Side-chain changes in a minibinder against a bacterial thioredoxin domain-containing protein

Target, a bacterial thioredoxin domain-containing protein: MSSVLSGQTFKLTASEWLNTERPIELNEYLGKVVVIYVFQMLCPGCISHGLPLAKNIQSTFSDSGVQVIGLHSVFEHHDVMIPDALRAFIHEYRIQFPVAIDQPSEHNPIPKTMDRYQFGGTPTLLILDQHGKLRLNHFGMLSDMQVGALIGSLLEEGANAEAESQTVSTHSQDGKTVDDHNGCDEHGCKV

Starting binder: EPYEFKSPEDAFAFLYEKTGGLIEEILRRQMRILRRHGNMELYRIDRRVLRYILRLKRRRRRR

The two are predicted to dock like this:
């Protein structure tokens, strides 16, 4: 099983945000599933697999309450993968989602967000649920079908929670008990 | 907003020089995989970037 850190609130430590009008706070995305594509622009697997996956997720789900962002977590070749080179890369590769630069550590080649969550390397795919909780932390290859199934499950969780909240509010009124029997369970109807 | 590099070619020339030419091998490996999986959009981007690199190599050899 991929590394799944259920129930943990994810914190992103960025030195800079690119491809967006202003820096982003992840709490702006509460209510959405957030997909974070962790990459390095010189990582072959990031371009041959990770970026196609991230683009497919965006094109499939962006109108369904899913937000994609990139995280450039540089842990090698620090004098090469500089922000200005990343800006040219983002433009040339037609990356059309916001990209954060993982904050470098002063005395550690591993940047701060990568160090905090122990990413296995790049590409890594992270998925946050609608409450900002980390539900997937997976280093390496993932199929579009595996990721799509997980995202679909998370979107269904959100829809069910809203339906249950509406149902509880409706059923909290004392004078409506008899009217509720259209929703009988497998064991019978409440009277 | 303007880049520090004046063109995409300048940015990828910087990457070529700083990696000791490794970016060319990376691009060729990526292109094989992308073509095999039918992702022609990214394949063509890699091919364009590789052409920047190959032009730089030709200029360096004439020196």
């Amino acid at each position: 099983m991929s590394s799944v850190l259920s129930g943990q609130t994810f914190k992103l430590t960025a030195s800079e945000w690119l491809n967006t009008e202003r820096p982003i706070e992840l709490n702006e995305y509460l209510g959405k599933v957030v997909v974070i594509y962790v990459f390095q622009m010189l990582c072959p697997g990031c371009i041959s697999h990770g970026l196609p996956l991230a683009k497919n997720i965006q094109s499939t789900f962006s109108d369904s309450g899913v937000q994609v962002i990139g995280l450039h977590s540089v842990f090698e070749h620090h004098d090469v993968m500089i922000p200005d080179a990343l800006r040219a890369f983002i433009h040339e590769y037609r990356i059309q989602f916001p990209v954060a630069i993982d904050q470098p550590s002063e005395h550690n080649p591993i940047p701060k967000t990568m160090d905090r969550y122990q990413f296995g390397g790049t590409p890594t795919l992270l998925i946050l649920d609608q409450h900002g909780k980390l539900r997937l932390n997976h280093f390496g290859m993932l199929s579009d079908m595996q990721v799509g199934a997980l995202i679909g499950s998370l979107l269904e969780e959100g829809a069910n929670a809203e339906a249950e909240s509406q149902t509880v509010s409706t059923h909290s009124q004392d004078g409506k008990t008899v009217d509720d029997h259209n929703g009988c369970d497998e064991h019978g109807c409440k009277v | 907003e303007p880049y520090e590099f004046k063109s995409p070619e300048d940015a990828f020339a910087f990457l070529y020089e700083k990696t000791g030419g490794l970016i060319e091998e990376i691009l060729r490996r990526q292109m094989r995989i992308l073509r095999r999986h039918g992702n022609m959009e990214l394949y063509r981007i890699d091919r364009r970037v590789l052409r920047y690199i190959l032009r730089l190599k030709r200029r360096r050899r004439r020196r």

All structures here were modeled, so read every effect on binding as a prediction rather than a measurement.

The first variant made two changes to the starting binder, which served as the template, meaning the best design so far. Glu4Leu replaced a loop residue that grazed the target's Asp84, and Leu15Glu replaced a helix 1 residue that packed against the target's Val80. Predicted affinity decreased sharply. The variant could not be placed on the target with confidence, so its contacts were unknown. A charged carboxylate is costly to bury against a nonpolar side chain, which made Leu15Glu the likelier cause.

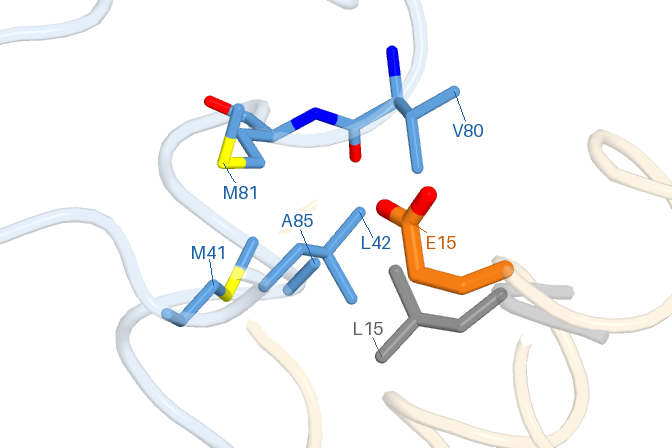
Leu15Glu, laid onto the template's pose near target Met41, Val80 and Ala85, with the old side chain gray, the new one orange and target residues blue. Here and below, any dashes link polar atoms that lie close in one sampled model; the text follows the consensus of the predictions, so the two can differ.

Leu34Asp and Leu42Pro came next. The binder's Leu34, in helix 2, rested on target Ser48, while its Leu42, in helix 3, lay against target Leu51 and Pro52. This was a much poorer predicted binder, again without a reliable pose. Both changes removed a leucine from the interface, and proline, which lacks a backbone amide hydrogen, may also have disturbed the helix.

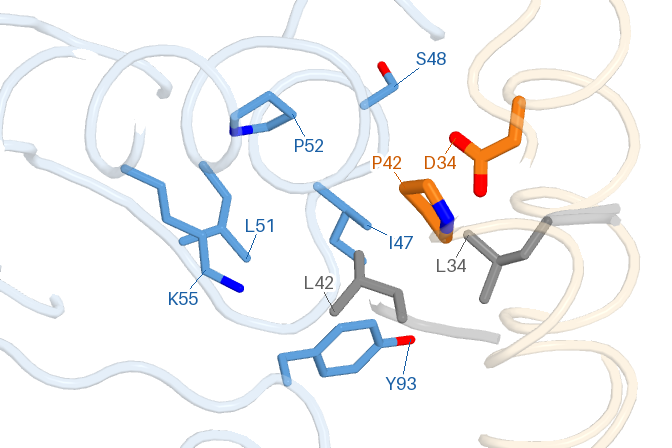
Leu42Pro and Leu34Asp near target Ser48, Leu51 and Pro52.

Gln30Tyr altered a helix 2 residue that touched the target's Pro44 and Ile47. It was paired with Ile45Met in helix 3, where isoleucine met target Glu92 and Tyr93. The pair brought a large decrease in predicted affinity and left the binding pose uncertain. A rigid ring may have been too bulky at position 30, or flexible methionine may have fitted less snugly than branched isoleucine.

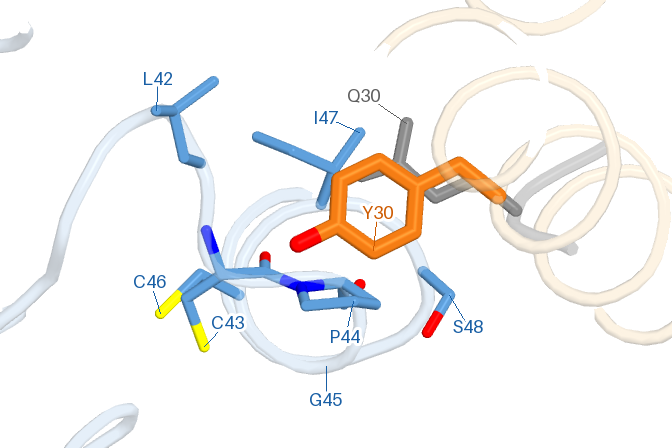
Gln30Tyr, laid onto the template's pose near target Pro44, Ile47 and Ser48.

Another variant combined Gln30Asp, at that same site by target Pro44 and Ile47, with Tyr3Lys, in a loop where tyrosine only brushed target Asp84. It was a better predicted binder and became the template. Asp30 now sat against the target's Ser48, and the backbone of Lys3 formed a hydrogen bond with target Asp84. A short carboxylate is a natural partner for a serine hydroxyl, although the gain could not be assigned to either change alone.

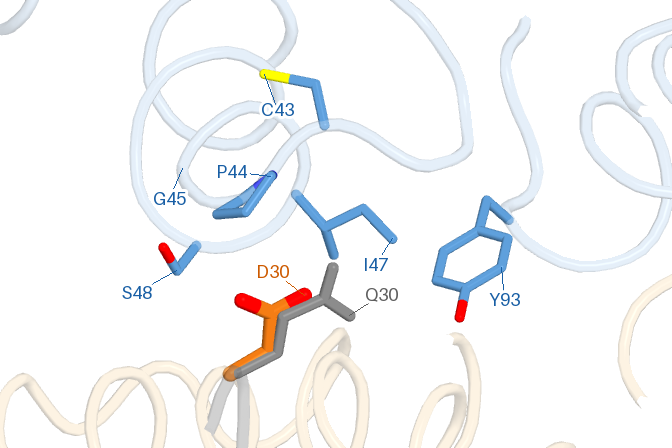
Gln30Asp near target Pro44, Ile47 and Ser48.

Phe14Trp and Leu15Met changed neighbors in helix 1. In this template, Phe14 covered the target's Val80 and Ile82, and Leu15 contacted its Met41, Val80 and Ala85. Predicted affinity increased, and both changes were carried into a new template. Each new side chain kept its predecessor's partners. Elsewhere, binder Leu22 gained contact with target His77, while binder Glu4 lost a backbone hydrogen bond to target Asp84. The broader tryptophan ring and pliable methionine may have filled this nonpolar patch more closely.

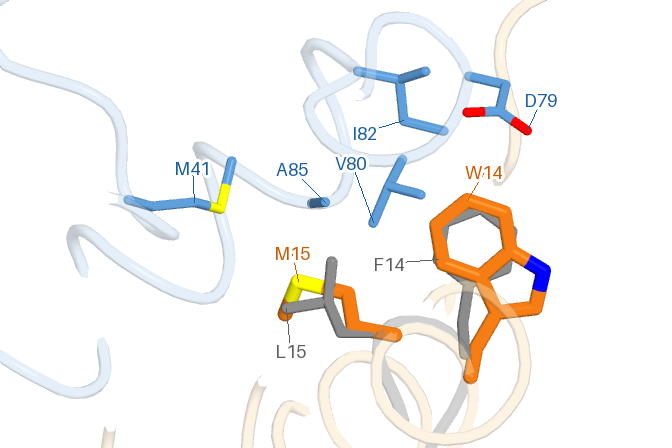
Leu15Met and Phe14Trp near target Met41, Val80, Ile82 and Ala85.

Ile26Val shortened a helix 2 side chain lying on the target's Leu42, while Val49Ile lengthened a helix 3 side chain lying on its Glu92 and Tyr93. The result was a poorer predicted binder. Val26 scarcely reached target Leu42, and Ile49 retained only Tyr93. Binder Arg48 lost its hydrogen bond to the backbone of target Glu92, and binder Tyr52 lost its own bond to that residue. Thinner hydrophobic packing at position 26 was one plausible cost.

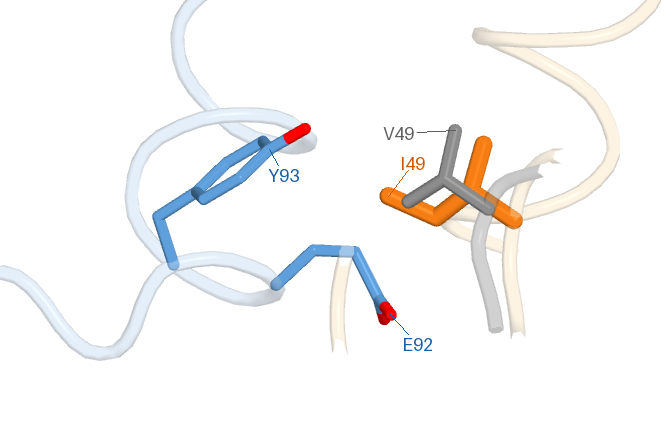
Val49Ile beside target Glu92 and Tyr93.

Arg29Met and Asn39His involved marginal contacts: Arg29 in helix 2 skimmed target Pro44, and Asn39 in a loop skimmed target Pro52. Predicted affinity was essentially unchanged, so the template stayed. Both new residues packed against their respective prolines, and further contacts appeared with target Pro44, Ile47 and Lys55. Why the added packing brought no benefit was unclear.

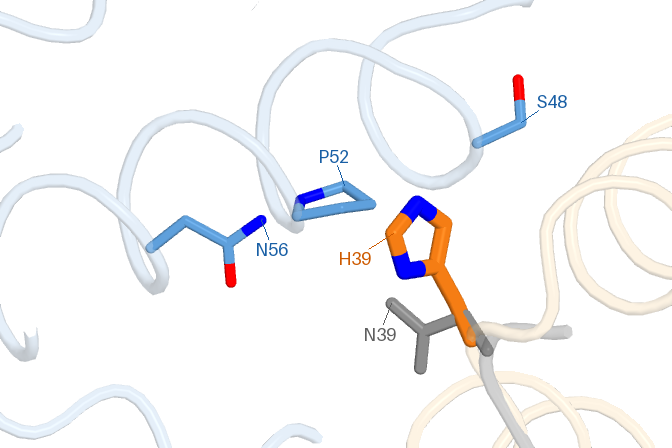
Asn39His near target Ser48, Pro52 and Asn56.

Lys3Ser replaced the residue whose backbone bonded to target Asp84, and Thr19Ile replaced a helix 1 residue touching target Val80. This variant was about as good a predicted binder as the template and was not adopted. Ser3 hardly met Asp84, whereas Ile19 reached the target's Leu42 as well as Val80. Binder Arg48 lost its bond to the backbone of target Glu92. Either the gains and losses offset each other, or none mattered much.

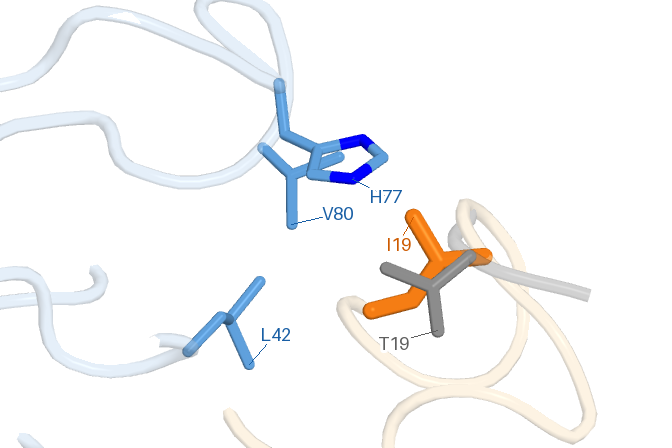
Thr19Ile near target Leu42, His77 and Val80.

In helix 1, Phe12 spanned the target's Phe89, Glu92 and Tyr93. Phe12Val was tested with Leu34Met, at the site on target Ser48. Predicted affinity decreased steeply. Val12 held no lasting contact with the target, Met34 shifted to target Ile47, and binder Leu22 left target His77. Valine was probably too short to replace a ring nestled against other aromatic rings, though the change at position 34 may have contributed.

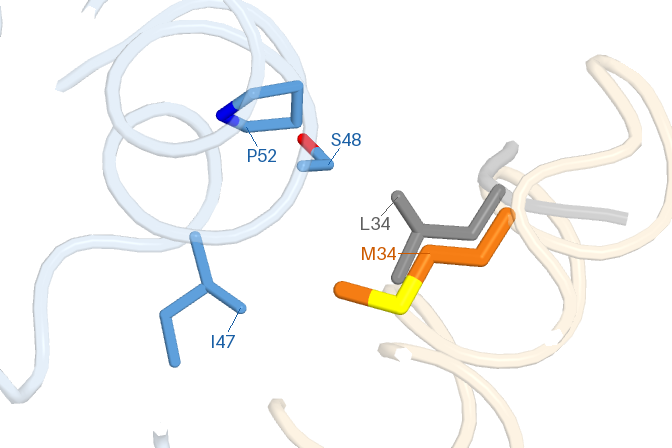
Leu34Met near target Ile47, Ser48 and Pro52.

Val49Ile returned, this time with Tyr52Trp, also in helix 3. Val49 touched target Glu92 and Tyr93, and Tyr52 both packed against Glu92 and hydrogen-bonded to it. There was no appreciable change in predicted affinity, and the template was retained. Ile49 again touched only Tyr93, Trp52 kept the packing without the hydrogen bond, and binder Arg48 lost its bond to the Glu92 backbone. These bonds therefore seemed dispensable. Since Ile49 was tolerated here, Ile26Val became the stronger suspect in the earlier pairing.

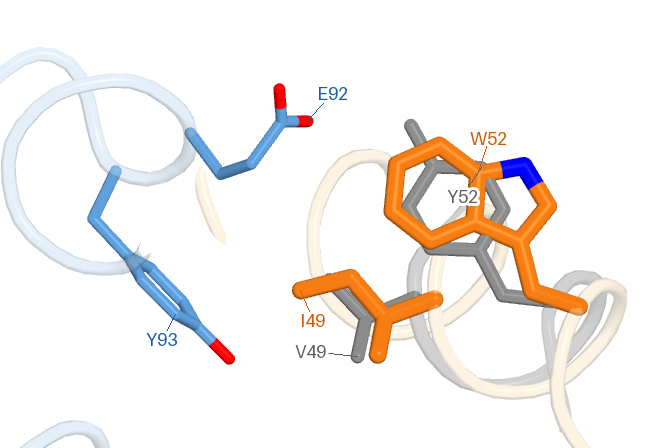
Val49Ile and Tyr52Trp beside target Glu92 and Tyr93.

Asp30Ser and Asn39Met followed. In the current template, Asp30 lay against target Ser48 and hydrogen-bonded to it, while Asn39 made glancing contact with target Pro52. The variant was a far poorer predicted binder. Ser30 only grazed target Ile47 and Ser48, Met39 packed on Pro52, and binder Phe12 lost touch with target Tyr93. Position 39 had already accepted histidine, so the missing aspartate was the more probable cause. Serine is also polar, but it lacks aspartate's reach and charge.

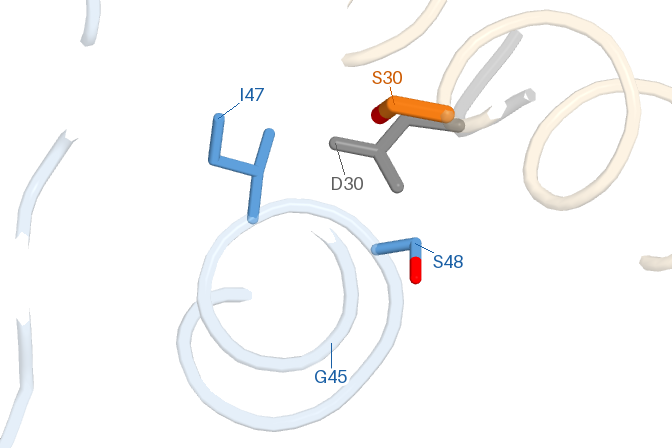
Asp30Ser near target Gly45, Ile47 and Ser48.

Phe5Asn removed a loop ring that rested on the target's Asp84 and Ala85, and Leu42Met replaced the binder leucine on target Leu51 and Pro52. Predicted affinity decreased. Asn5 found no stable partner, while Met42 kept Leu51 and traded Pro52 for target Lys55 and Tyr93. New contacts from binder Pro8 to target His91 and from binder Phe12 to target Ala88 did not compensate. A small polar amide likely could not cover the surface that phenylalanine had.

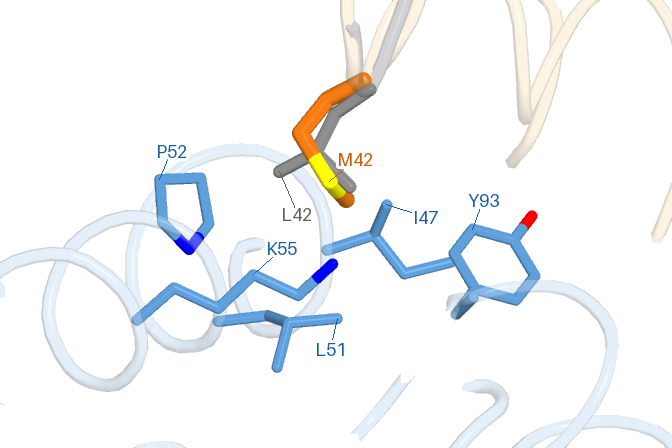
Leu42Met near target Leu51, Pro52, Lys55 and Tyr93.

Ile33Met, at a helix 2 contact with target Ser48, was combined with Arg48Lys in helix 3. The binder's Arg48 formed a salt bridge with target Glu92 and bonded to its backbone, but also sat near the like-charged target Arg94. Predicted affinity held roughly steady, and neither change was kept. Met33 barely reached Ser48. Lys48 preserved the salt bridge while giving up both the backbone bond and the close approach to Arg94, suggesting that either positive side chain could serve.

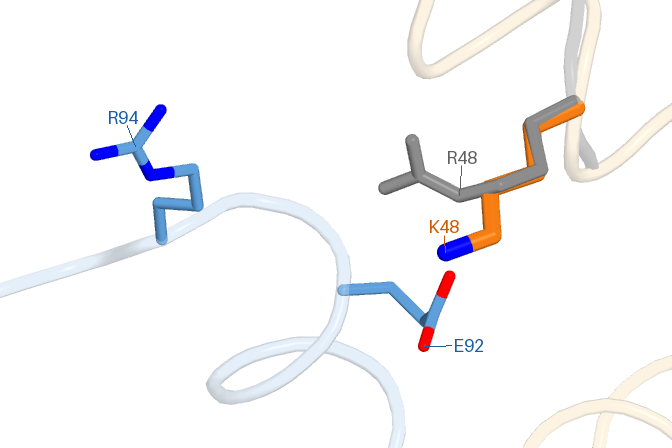
Arg48Lys near target Glu92 and Arg94.

Thr19His and Val49Tyr put rings in place of small branched residues, the first on target Val80 and the second on target Glu92 and Tyr93. A much poorer predicted binder resulted. His19 kept Val80 and hydrogen-bonded to target Asp79, Tyr49 bonded to Glu92 but left Tyr93, and binder Glu41 formed a salt bridge with target Arg94. However, binder Phe12 lost target Phe89 and Glu92, and binder Met15 moved from target Met41 to Leu42. The added bulk seemed to displace packing that was worth more than the new polar bonds.

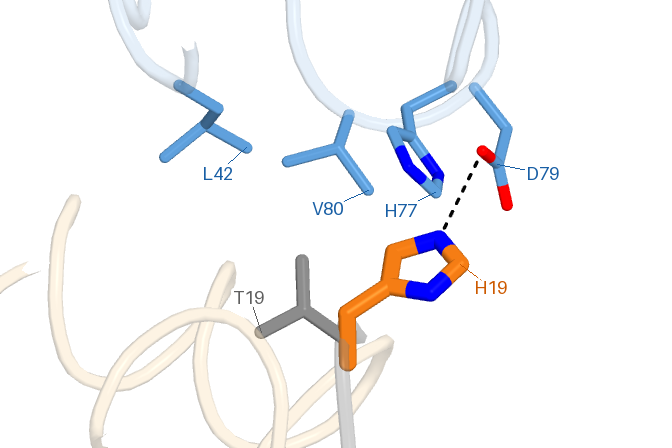
Thr19His near target Leu42, Asp79 and Val80.

Phe5Leu and Leu34Pro revisited the loop contact with target Asp84 and Ala85 and the helix 2 contact with target Ser48. This variant was a poorer predicted binder. Leu5 held only Asp84, and Pro34 had no steady partner. Other contacts shifted, with gains at target Pro44, Ile47 and Ala88 and losses at target Leu51, His77 and Tyr93. Reduced coverage at both changed sites could account for the decrease, as could proline straining the helix.

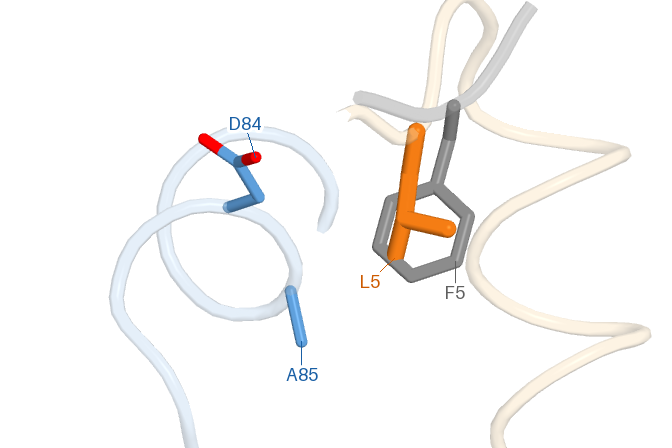
Phe5Leu beside target Asp84 and Ala85.

Met15Trp and Asp30His were then tested together. Met15 fitted among the target's Met41, Val80 and Ala85, and Asp30 was bonded to its Ser48. Predicted affinity decreased greatly, and no dependable pose emerged. Tryptophan may have overfilled its site, while histidine, like tyrosine before it, placed a ring where a compact carboxylate appeared to fit best.

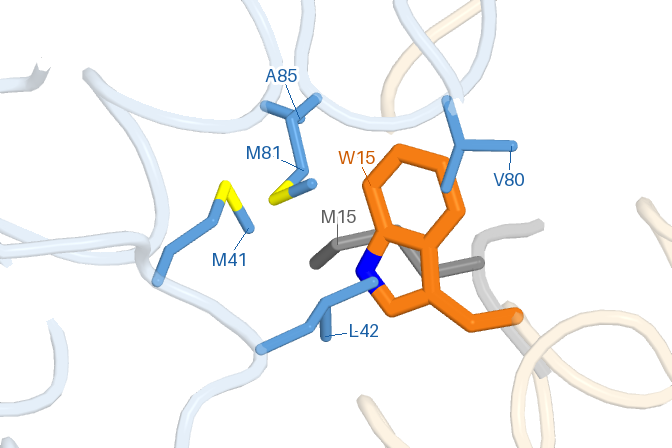
Met15Trp near target Met41, Val80 and Ala85.

Trp14Tyr and Met15Phe changed the helix 1 pair, where Trp14 lay over target Val80 and Ile82 and Met15 touched target Met41, Val80 and Ala85. The variant was a far poorer predicted binder whose position on the target remained uncertain. Both aromatic replacements at position 15 had now accompanied large losses, suggesting that the site preferred a nonpolar chain without a ring. A cost from Tyr14 could not be excluded.

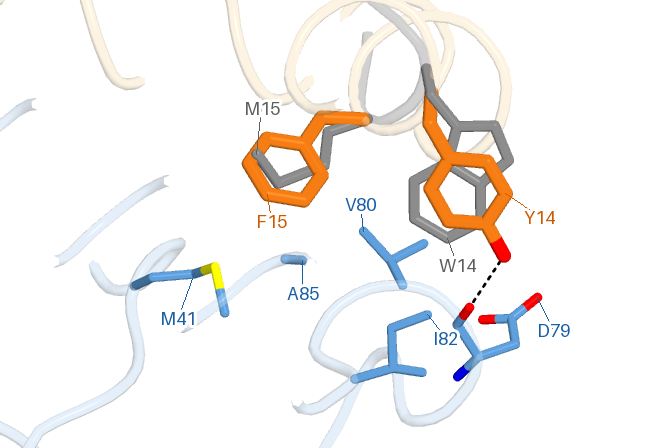
Met15Phe and Trp14Tyr near target Met41, Val80, Ile82 and Ala85.

Glu4Lys and Arg29Glu reversed the charges of residues that only brushed target Asp84 and Pro44, respectively. Predicted affinity stayed about the same, and so did the template. Lys4 still just grazed Asp84 and Glu29 made no lasting contact, while binder Phe5 and Phe12 picked up target Ile82 and Ala88. Both changed positions were probably too peripheral for their charge to count for much.

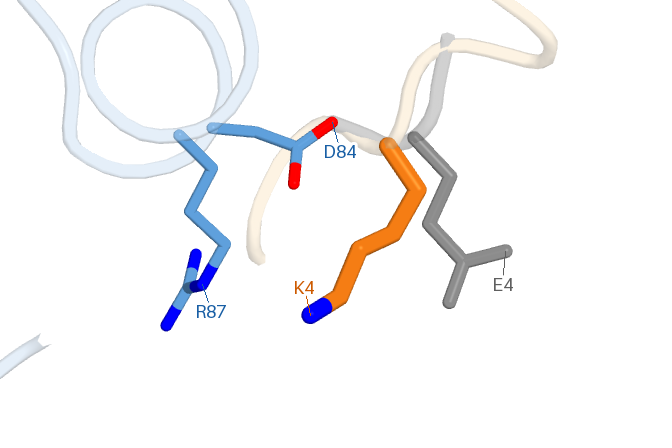
Glu4Lys near target Asp84 and Arg87.

The best design overall was the template carrying Tyr3Lys, Phe14Trp, Leu15Met and Gln30Asp. It was a far better predicted binder than the starting sequence, with a confidently modeled interface.

Final binder: EPKEFKSPEDAFAWMYEKTGGLIEEILRRDMRILRRHGNMELYRIDRRVLRYILRLKRRRRRR

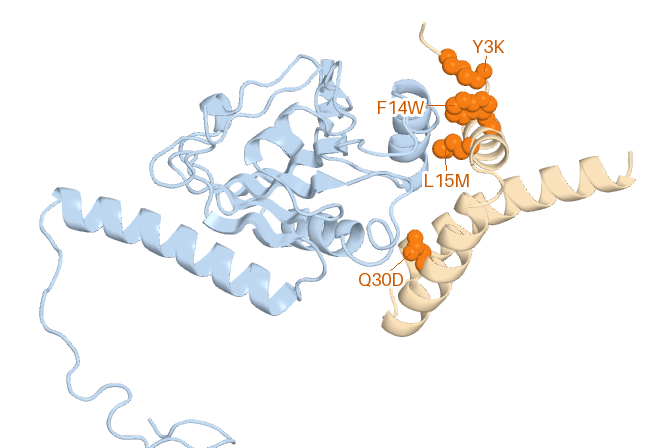
The whole final complex, with the target pale blue, the binder pale orange and the side chains that differ from the start shown as orange spheres.

Because changes came in pairs, the preferences at individual positions remained inferences. In and before helix 1, the predictions favored broad nonpolar coverage: phenylalanine at binder position 5 over target Asp84 and Ala85, phenylalanine at 12 against target Phe89 and Tyr93, tryptophan at 14 over target Val80 and Ile82, and methionine at 15 among target Met41, Val80 and Ala85. In helix 2, they favored isoleucine at 26 on target Leu42, with aspartate at 30 and leucine at 34 meeting target Ser48. In helix 3, they favored leucine at 42 on target Leu51 and Pro52, and branched aliphatic residues at 45 and 49 by target Tyr93. Either arginine or lysine at 48 could pair with target Glu92, and binder positions 3, 4, 29 and 39 appeared more permissive.

The predictions argued against shrinking the binder's side chains at 5, 12 or 26, placing glutamate at 15, putting rings at 15 or 30, adding them at 19 and 49 together, or introducing proline into the contact helices. Overall, they favored closely fitted nonpolar side chains and a well-placed aspartate over extra polar bonds gained at the expense of packing.